Student: This site on bacterial sorbitol-6-phosphate 2-dehydrogenase mixes small nonpolar side chains with acidic ones, across helices, strand and loop. How can a nanobody grip the oily parts while accommodating the charges?

The target is: MGRGSALVVGVGPGLGAALVQRFAAGGLNVAMIARGAERLADIAAGMDADEGQVLPYPCDATDEAQVAAVFDAADAELGPVEAVVYNAGTFEPGGIRDISVATFERCWRVGCLGGFIVAREAARHMAPRGRGSLLFTGATAAWRGGAGFATLAVPKFGIRALSQSLARELGPEGVHVAHVVIDGRIGPPDGAADNDRLEPAAIAESYWQLHCQPPNAWTQELDLRPATERF

The starting binder is: EVQLVESGGGLVQPGRSLTLSCAASGFTDGIPYMGWYRQAPGKQRELVAAIFGILPYYADSVKGRFTISRDNAKNSIYLQMNSLRPEDTALYYCAALVTLSSSRRYWGQGTQVTVSS

A model of the two together, with the target as the first chain:
């Protein structure tokens, strides 16, 4: 088949599923990557993959060996890695006196360390081939630490910093590294369109367009917001 | 017609072993992604083990005791169940997921595993 592959890390029913759908519609085979094997299989069973094949790969993105194994499996089964999206994250709202050290570390591991681990494997596959896109899902928490949101902001600032460092390192090697700032509430899957929320499919189209950019006009950071968002 | 046929269930004593088999037929493509689910009375169906692509997955409750394997030539998967416990008692279902063109999950009829003294 000669198709390349996209790896989407952090697949839930909202944006992650829309990303999988969009990259498959773009003609790539897609690896759906998330921890919860049963939920991931359920999401996969609902996909409409007209052009590319989608396969679920349960994986803890904070486990280096699991990530390496999934990249090798996706390369062998779905084709050369052409795109990697790090879309995983979690957070627990709360004040500095209430958030436990264990909760903070867990949120950081998923939202930041996992992005580093996945990016290392993405670079190992893409840089020798001189092509590929490495896209990080960010949030306004990557620029602005809100009161009560340290467990989101710290990992998101970390992902932003990582994306900048890797864009400089890997760009000359032919790898497009970009950070997508989601500034607003994401609407529910299959929900009615409105201008107050970001639609998952509309967001996913922007990621696809980043992947399609020619190397003489790459975006490093993109802000997405609904038309009515105050910022 | 697409069919999944399970076999190998039965009544066994705790600590013993069983091997479940699932043969797939009627698929127009190669072996799909396949796995084993189980449903105990009064409980929801749960994923037990699967092969996601070439990578095996196991639920925490069966790791180290169960092994999944696949024979691509026969379009079959197997579940070796060692050190069986009474809580493994359930109806075991084979499932296959086809994701090219239009995603669809297929289920077998189930094979009963009963672990009791």
């Amino acid at each position: 088949m000669g198709r390349g592959s996209a790896l989407v890390v952090g697949v839930g029913p909202g944006l992650g599923a829309a990303l999988v759908q969009r990259f498959a519609a773009g003609g790539l085979n897609v690896a759906m990557i998330a921890r919860g094997a049963e939920r991931l299989a359920d999401i996969a069973a609902g996909m409409d993959a007209d052009e590319g094949q989608v396969l679920p790969y349960p994986c803890d993105a904070t486990d280096e060996a699991q990530v390496a194994a999934v990249f090798d499996a996706a390369d062998a089964e779905l084709g050369p890695v052409e795109a990697v999206v790090y879309n995983a994250g979690t957070f627990e709202p709360g004040g500095i006196r209430d958030i436990s050290v264990a909760t903070f570390e867990r949120c950081w591991r998923v939202g930041c360390l996992g992005g580093f681990i996945v990016a290392r494997e993405a670079a190992r596959h893409m840089a020798p081939r001189g092509r590929g896109s490495l896209l990080f899902t960010g949030a306004t928490a990557a620029w602005r630490g809100g009161a009560g949101f340290a467990t989101l902001a710290v990992p998101k600032f970390g992902i932003r910093a990582l994306s900048q460092s890797l864009a400089r390192e890997l760009g000359p090697e032919g790898v497009h590294v970009a950070h997508v700032v989601i500034d607003g509430r994401i609407g529910p899957p299959d929900g009615a369109a409105d201008n107050d929320r970001l639609e998952p499919a509309a967001i996913a189209e922007s990621y696809w367009q980043l992947h399609c950019q020619p190397p003489n006009a790459w975006t490093q950071e993109l802000d997405l917001r609904p038309a009515t968002e105050r910022f | 017609e697409v069919q999944l046929v399970e076999s190998g269930g039965g009544l066994v004593q705790p600590g013993r072993s069983l091997t479940l088999s699932c043969a797939a037929s009627g698929f127009t493509d190669g072996i799909p992604y396949m796995g084993w689910y189980r449903q105990a009375p009064g409980k929801q169906r749960e994923l037990v083990a699967a092969i996601f692509g070439i990578l095996p997955y196991y639920a925490d409750s069966v790791k180290g005791r169960f092994t999944i394997s696949r024979d691509n030539a026969k379009n079959s998967i197997y579940l070796q169940m060692n050190s069986l416990r009474p809580e493994d008692t359930a109806l075991y279902y084979c499932a296959a997921l086809v994701t090219l063109s239009s995603s669809r999950r297929y289920w077998g009829q189930g094979t009963q595993v009963t672990v009791s003294s």

Tutor: We can compare each variant with the best so far, the working design. All structures and binding outcomes here are computed, not measured.

Student: In the first round, should the binder with Ser101Arg and Arg105Lys bind worse than the start?

Tutor: No, it should bind about the same, so neither substitution stays. In CDR3, Arg101 gains a backbone hydrogen bond with target Ala49. Lys105 keeps the salt bridge to target Asp42 but loses arginine's packing and its bond to target Ala41. Gain and loss may cancel.

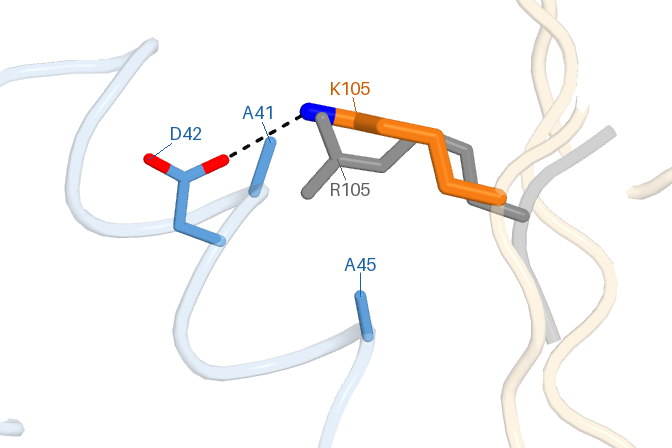
Arg105Lys, with the old side chain gray, the new one orange, and target Ala41, Asp42 and Ala45 blue. These views use one predicted model apiece and draw its polar contacts as dashes; the description keeps to bonds found in a majority of the models.

Student: Do Leu55Ile and Leu100Thr reduce affinity?

Tutor: No, predicted affinity seems steady, and the working design stands. In CDR2, isoleucine covers target Tyr57, Val70 and Ala73 just as its isomer leucine does. Position 100, in CDR3, only grazes the target either way.

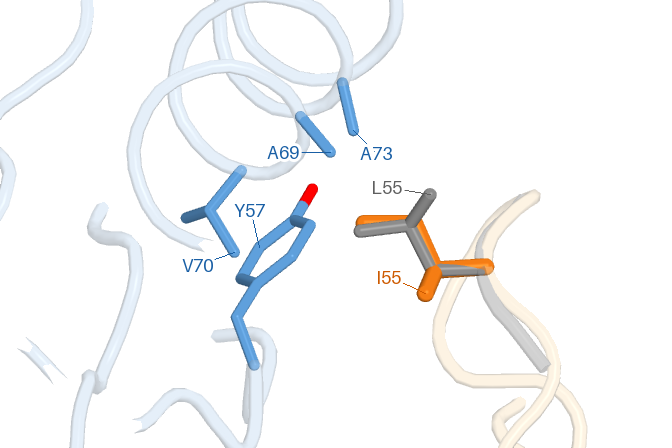
Leu55Ile beside target Tyr57, Ala69, Val70 and Ala73.

Student: Is the Ile54Tyr variant a stronger binder?

Tutor: No, it is predicted to be far weaker. Ile54 in CDR2 rests against target Ala73 and Glu77, and its backbone hydrogen-bonds to that glutamate. Tyrosine yields no reliable pose, perhaps because its ring cannot fit against this helix.

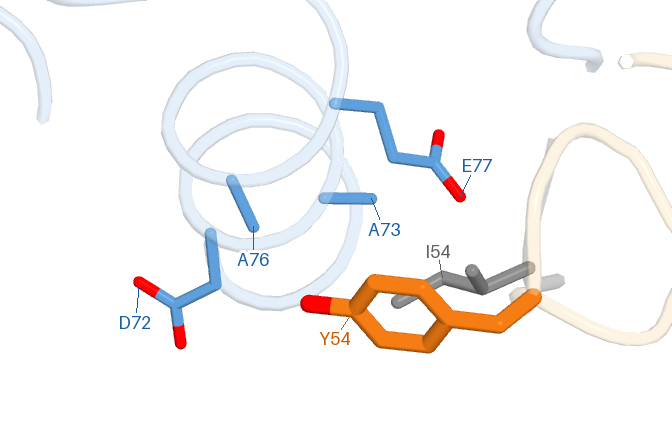
Ile54Tyr beside target Asp72, Ala73, Ala76 and Glu77.

Student: Is binding impaired by Ser102Asp?

Tutor: Yes, predicted binding is severely impaired. Ser102 in CDR3 has no lasting contact and the variant cannot be placed confidently, so contacts don't explain this. Repulsion from the acidic site is one possibility.

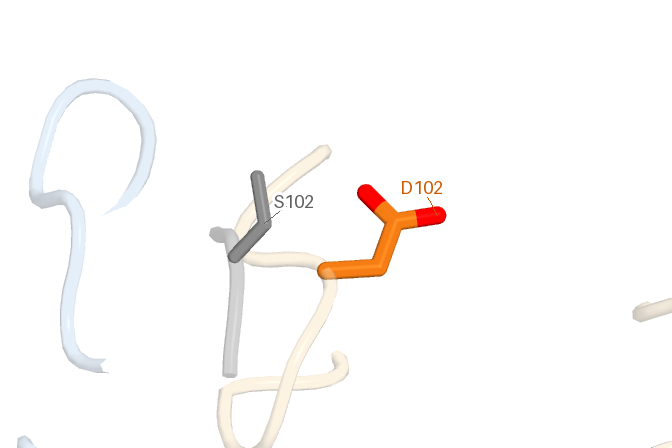
Ser102Asp, with no target residue close enough to draw.

Student: Does Gly53Tyr enhance binding?

Tutor: No, it greatly reduces modelled binding. Gly53 in CDR2 only brushes target Glu77, and the variant has no dependable pose. The loop may need glycine's small size or backbone freedom.

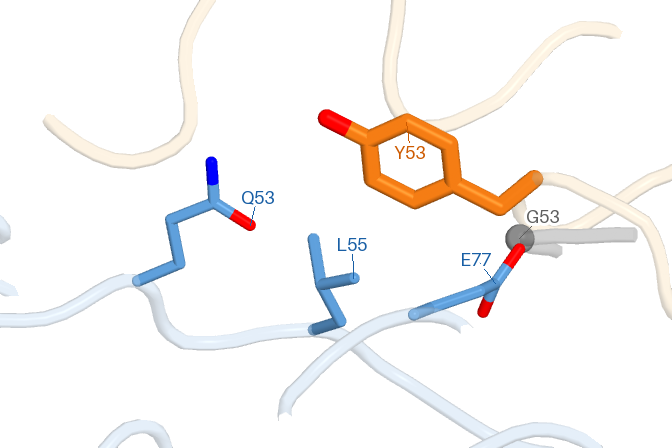
Gly53Tyr beside target Gln53, Leu55 and Glu77.

Student: Should Ser102Ile bind worse than the working design?

Tutor: No, it is expected to bind about the same, so serine stays. Isoleucine adds only glancing contact with target Met47 and Asp48. Since bulk is tolerated, aspartate's problem looks more like charge.

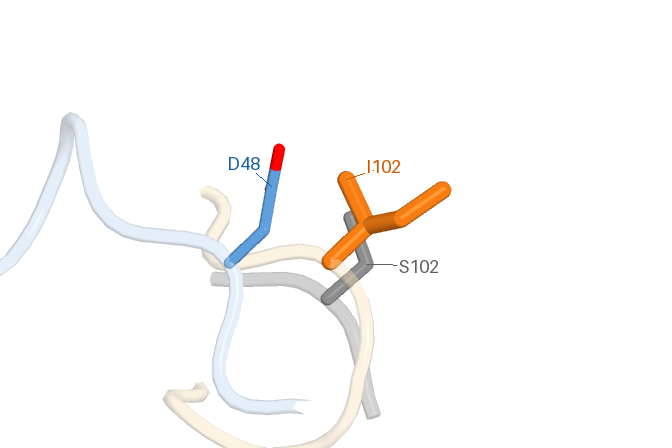
Ser102Ile beside target Asp48.

Student: Does Ser103Ile reduce affinity?

Tutor: No, predicted affinity increases, and this becomes the working design. Ser103 in CDR3 hydrogen-bonds to the backbone of target Ala44 and Met47. Isoleucine gives up the hydroxyl but nestles against target Ala44 and Val54, while its backbone bonds to both Gly46 and Met47. This fit apparently outweighs two losses elsewhere: binder Leu97's contact with target Ala44, and binder Thr99's bond to target Val54.

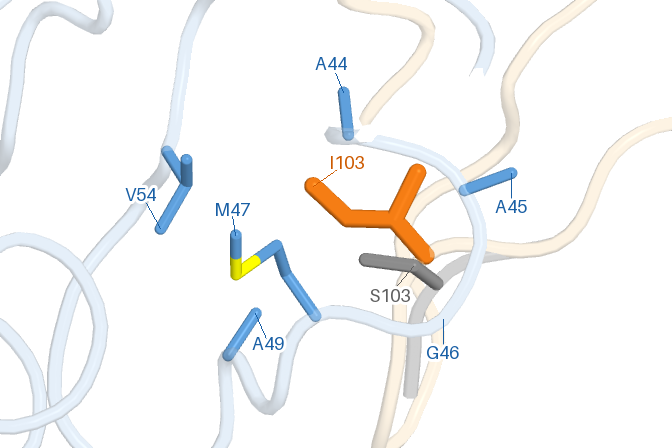
Ser103Ile beside target Ala44, Gly46, Met47 and Val54.

Student: Is the Ile103Asp variant stronger than that?

Tutor: No, it is computed to be far weaker. Aspartate loses isoleucine's packing and backbone bonds, and contacts shift elsewhere, with binder Tyr37 leaving target Glu38. Burying a carboxylate against nonpolar side chains and backbone carbonyls is probably too costly.

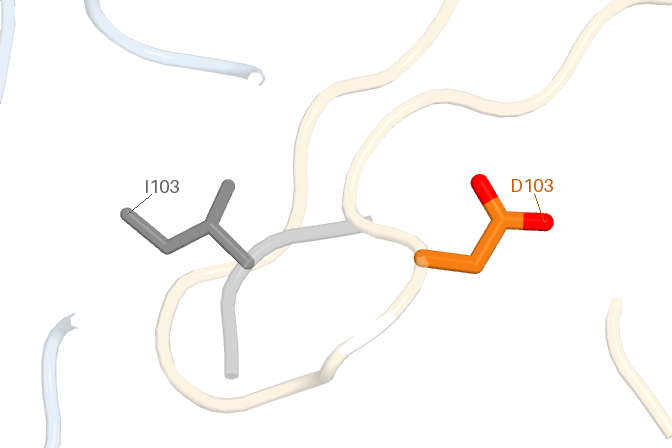
Ile103Asp, with the old binder laid onto the new pose and no target residue close enough to draw.

Student: Does Ile54Glu impair binding?

Tutor: Yes, heavily in the prediction, with no trustworthy pose. It would put an acid where isoleucine meets target Ala73 and the acidic Glu77. Taken with tyrosine's result, this suggests a need for a compact hydrophobic residue.

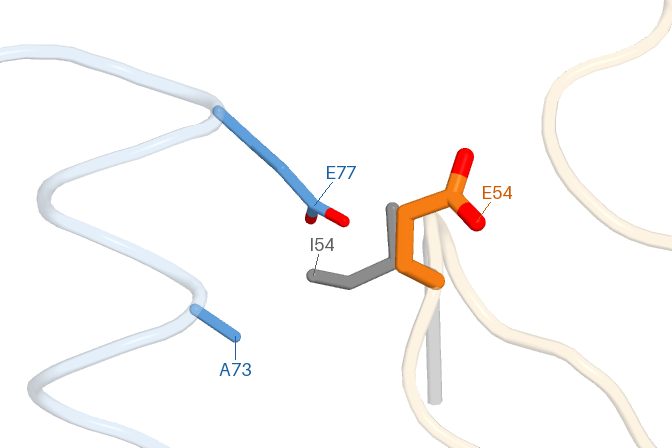
Ile54Glu beside target Ala73 and Glu77.

Student: Do Tyr33Phe and Phe52Glu together enhance binding?

Tutor: No, predicted binding falls steeply, and no clear pose emerges. In the working design, Tyr33 in CDR1 touches target Ala41, while Phe52 in CDR2 lies against target Ala37, Pro56 and Pro58. A charge would plausibly suit that nonpolar patch poorly, but this round cannot separate the substitutions.

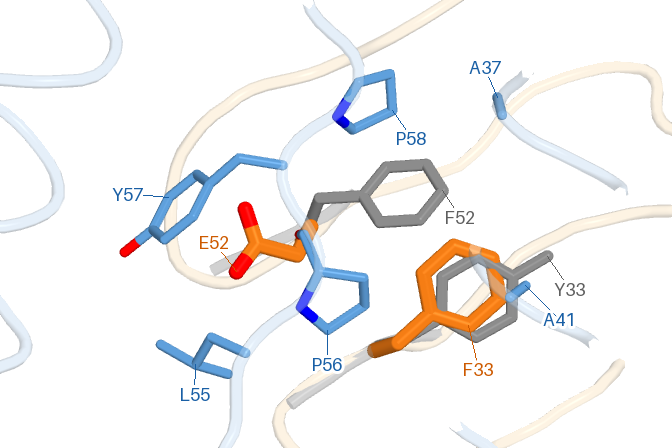
Phe52Glu and Tyr33Phe laid onto the earlier pose, beside target Ala37, Ala41, Pro56 and Pro58.

Student: Should Ser101Arg alone bind worse?

Tutor: No, it should be about equal, and it is not kept. Serine now already has the backbone bond with target Ala49. Arginine retains that and adds a salt bridge to target Asp50, which may be too exposed to water to contribute much.

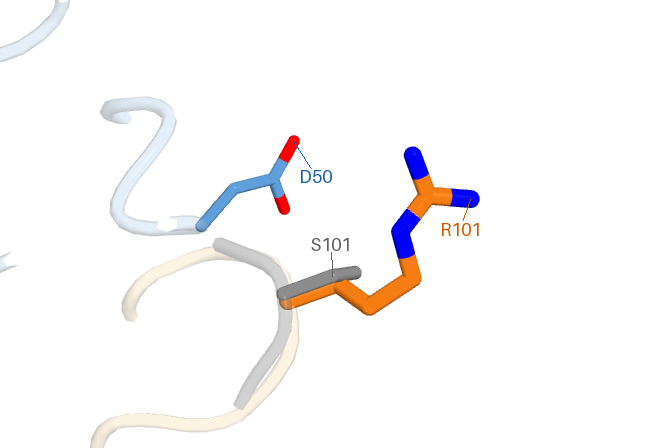
Ser101Arg beside target Asp50.

Student: Does Ser101Trp lower affinity?

Tutor: Yes, computed affinity decreases. The backbone bond with target Ala49 gives way to a faint touch. Arginine is large too, so the trouble may be tryptophan's rigid ring displacing the loop.

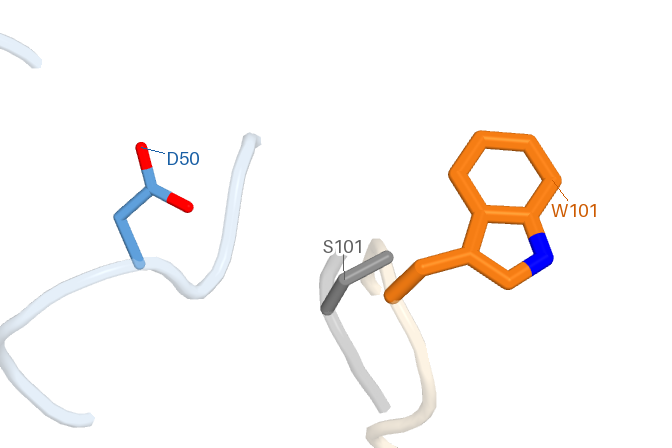
Ser101Trp beside target Asp50.

Student: Does Phe52Met make a stronger binder?

Tutor: No, a far weaker one is predicted, without a convincing pose. Methionine is also hydrophobic, so target Ala37, Pro56 and Pro58 seem to want more than oiliness. Flat aromatic rings often stack well against proline.

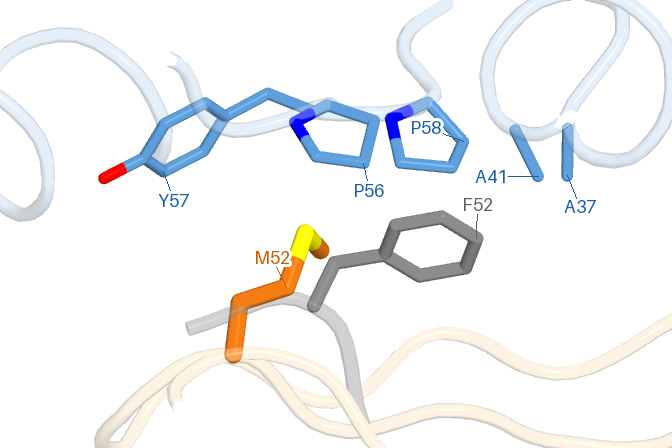
Phe52Met beside target Ala37, Pro56 and Pro58.

Student: Is binding impaired by Ile103Glu?

Tutor: Yes, modelled binding is badly impaired, and the binder's placement becomes uncertain. Glutamate reaches farther than aspartate, yet neither replaces isoleucine against target Ala44 and Val54, which again points to charge.

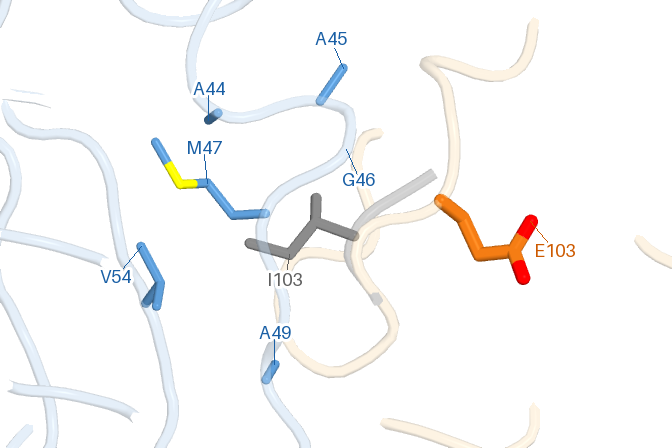
Ile103Glu laid onto the earlier pose, beside target Ala44, Gly46, Met47 and Val54.

Student: Do Pro32Val and Thr99Gln enhance binding?

Tutor: Yes, they greatly enhance predicted binding, and both join the working design. In CDR3, Thr99 only skims target Ala49, whereas Gln99 hydrogen-bonds to the backbone of target Ala49, Gly52 and Val54 and presses against Ala49 and Gln53. Its longer reach and an amide that both donates and accepts seem suited to this stretch. In CDR1, Val32 keeps proline's contact with target Leu55 and adds Pro56. Neither substitution can be credited alone.

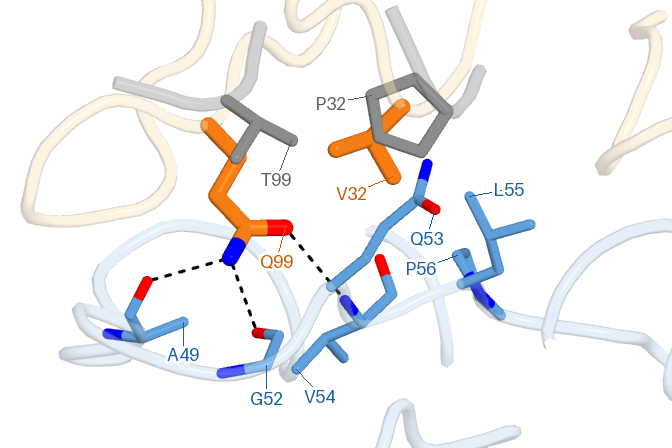
Thr99Gln and Pro32Val beside target Ala49, Gly52, Gln53, Val54, Leu55 and Pro56.

Student: Should Tyr33Ala bind worse than the working design?

Tutor: No, it is expected to bind better, and it is kept. Alanine loses tyrosine's contact with target Ala41. Binder Val32 and Leu97 also leave target Pro56 and Ala45 respectively, and binder Arg105 loses its bond to target Ala41. These losses don't explain the gain, though removing the ring might relieve crowding.

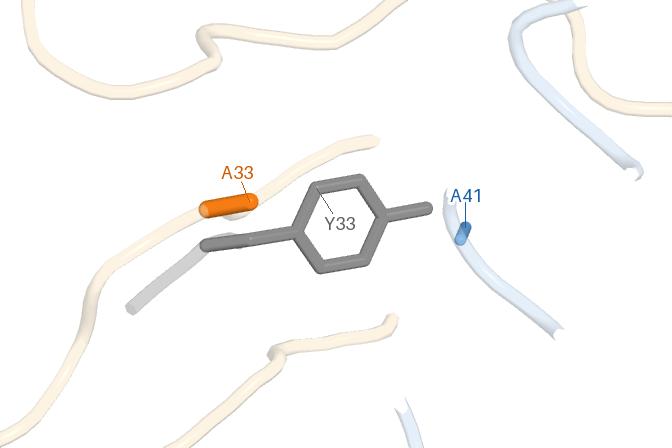
Tyr33Ala beside target Ala41.

Student: Which design is best overall?

Tutor: The one carrying Pro32Val, Tyr33Ala, Thr99Gln and Ser103Ile. It has a confidently modelled interface and is predicted to bind far better than the start.

Its sequence is: EVQLVESGGGLVQPGRSLTLSCAASGFTDGIVAMGWYRQAPGKQRELVAAIFGILPYYADSVKGRFTISRDNAKNSIYLQMNSLRPEDTALYYCAALVQLSSIRRYWGQGTQVTVSS

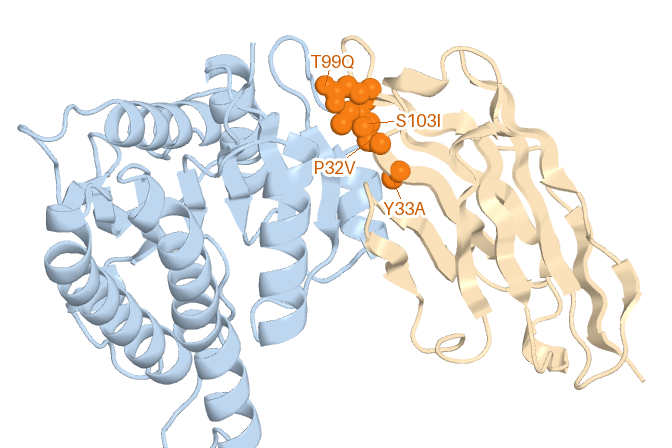
The final complex, with the target pale blue, the binder pale orange, and side chains that differ from the start as orange spheres.

Student: So what does this target want from a binder?

Tutor: The predictions favor well-fitted nonpolar packing and hydrogen bonds to the target's backbone. In the binder's CDR2, that means aromatic Phe52 against the prolines, tiny Gly53, and branched aliphatic residues at 54 and 55. In CDR3, they favor hydrophobic Ile103, an intact backbone bond at 101, and a positive charge at 105 facing target Asp42, though no neutral residue is tried there. Binder Gln99 and Val32 are favored as a pair, along with a small residue at 33.

They disfavor acids at binder positions 54, 102 and 103, large aromatic rings at 53, 54 and 101, and losing the ring at 52.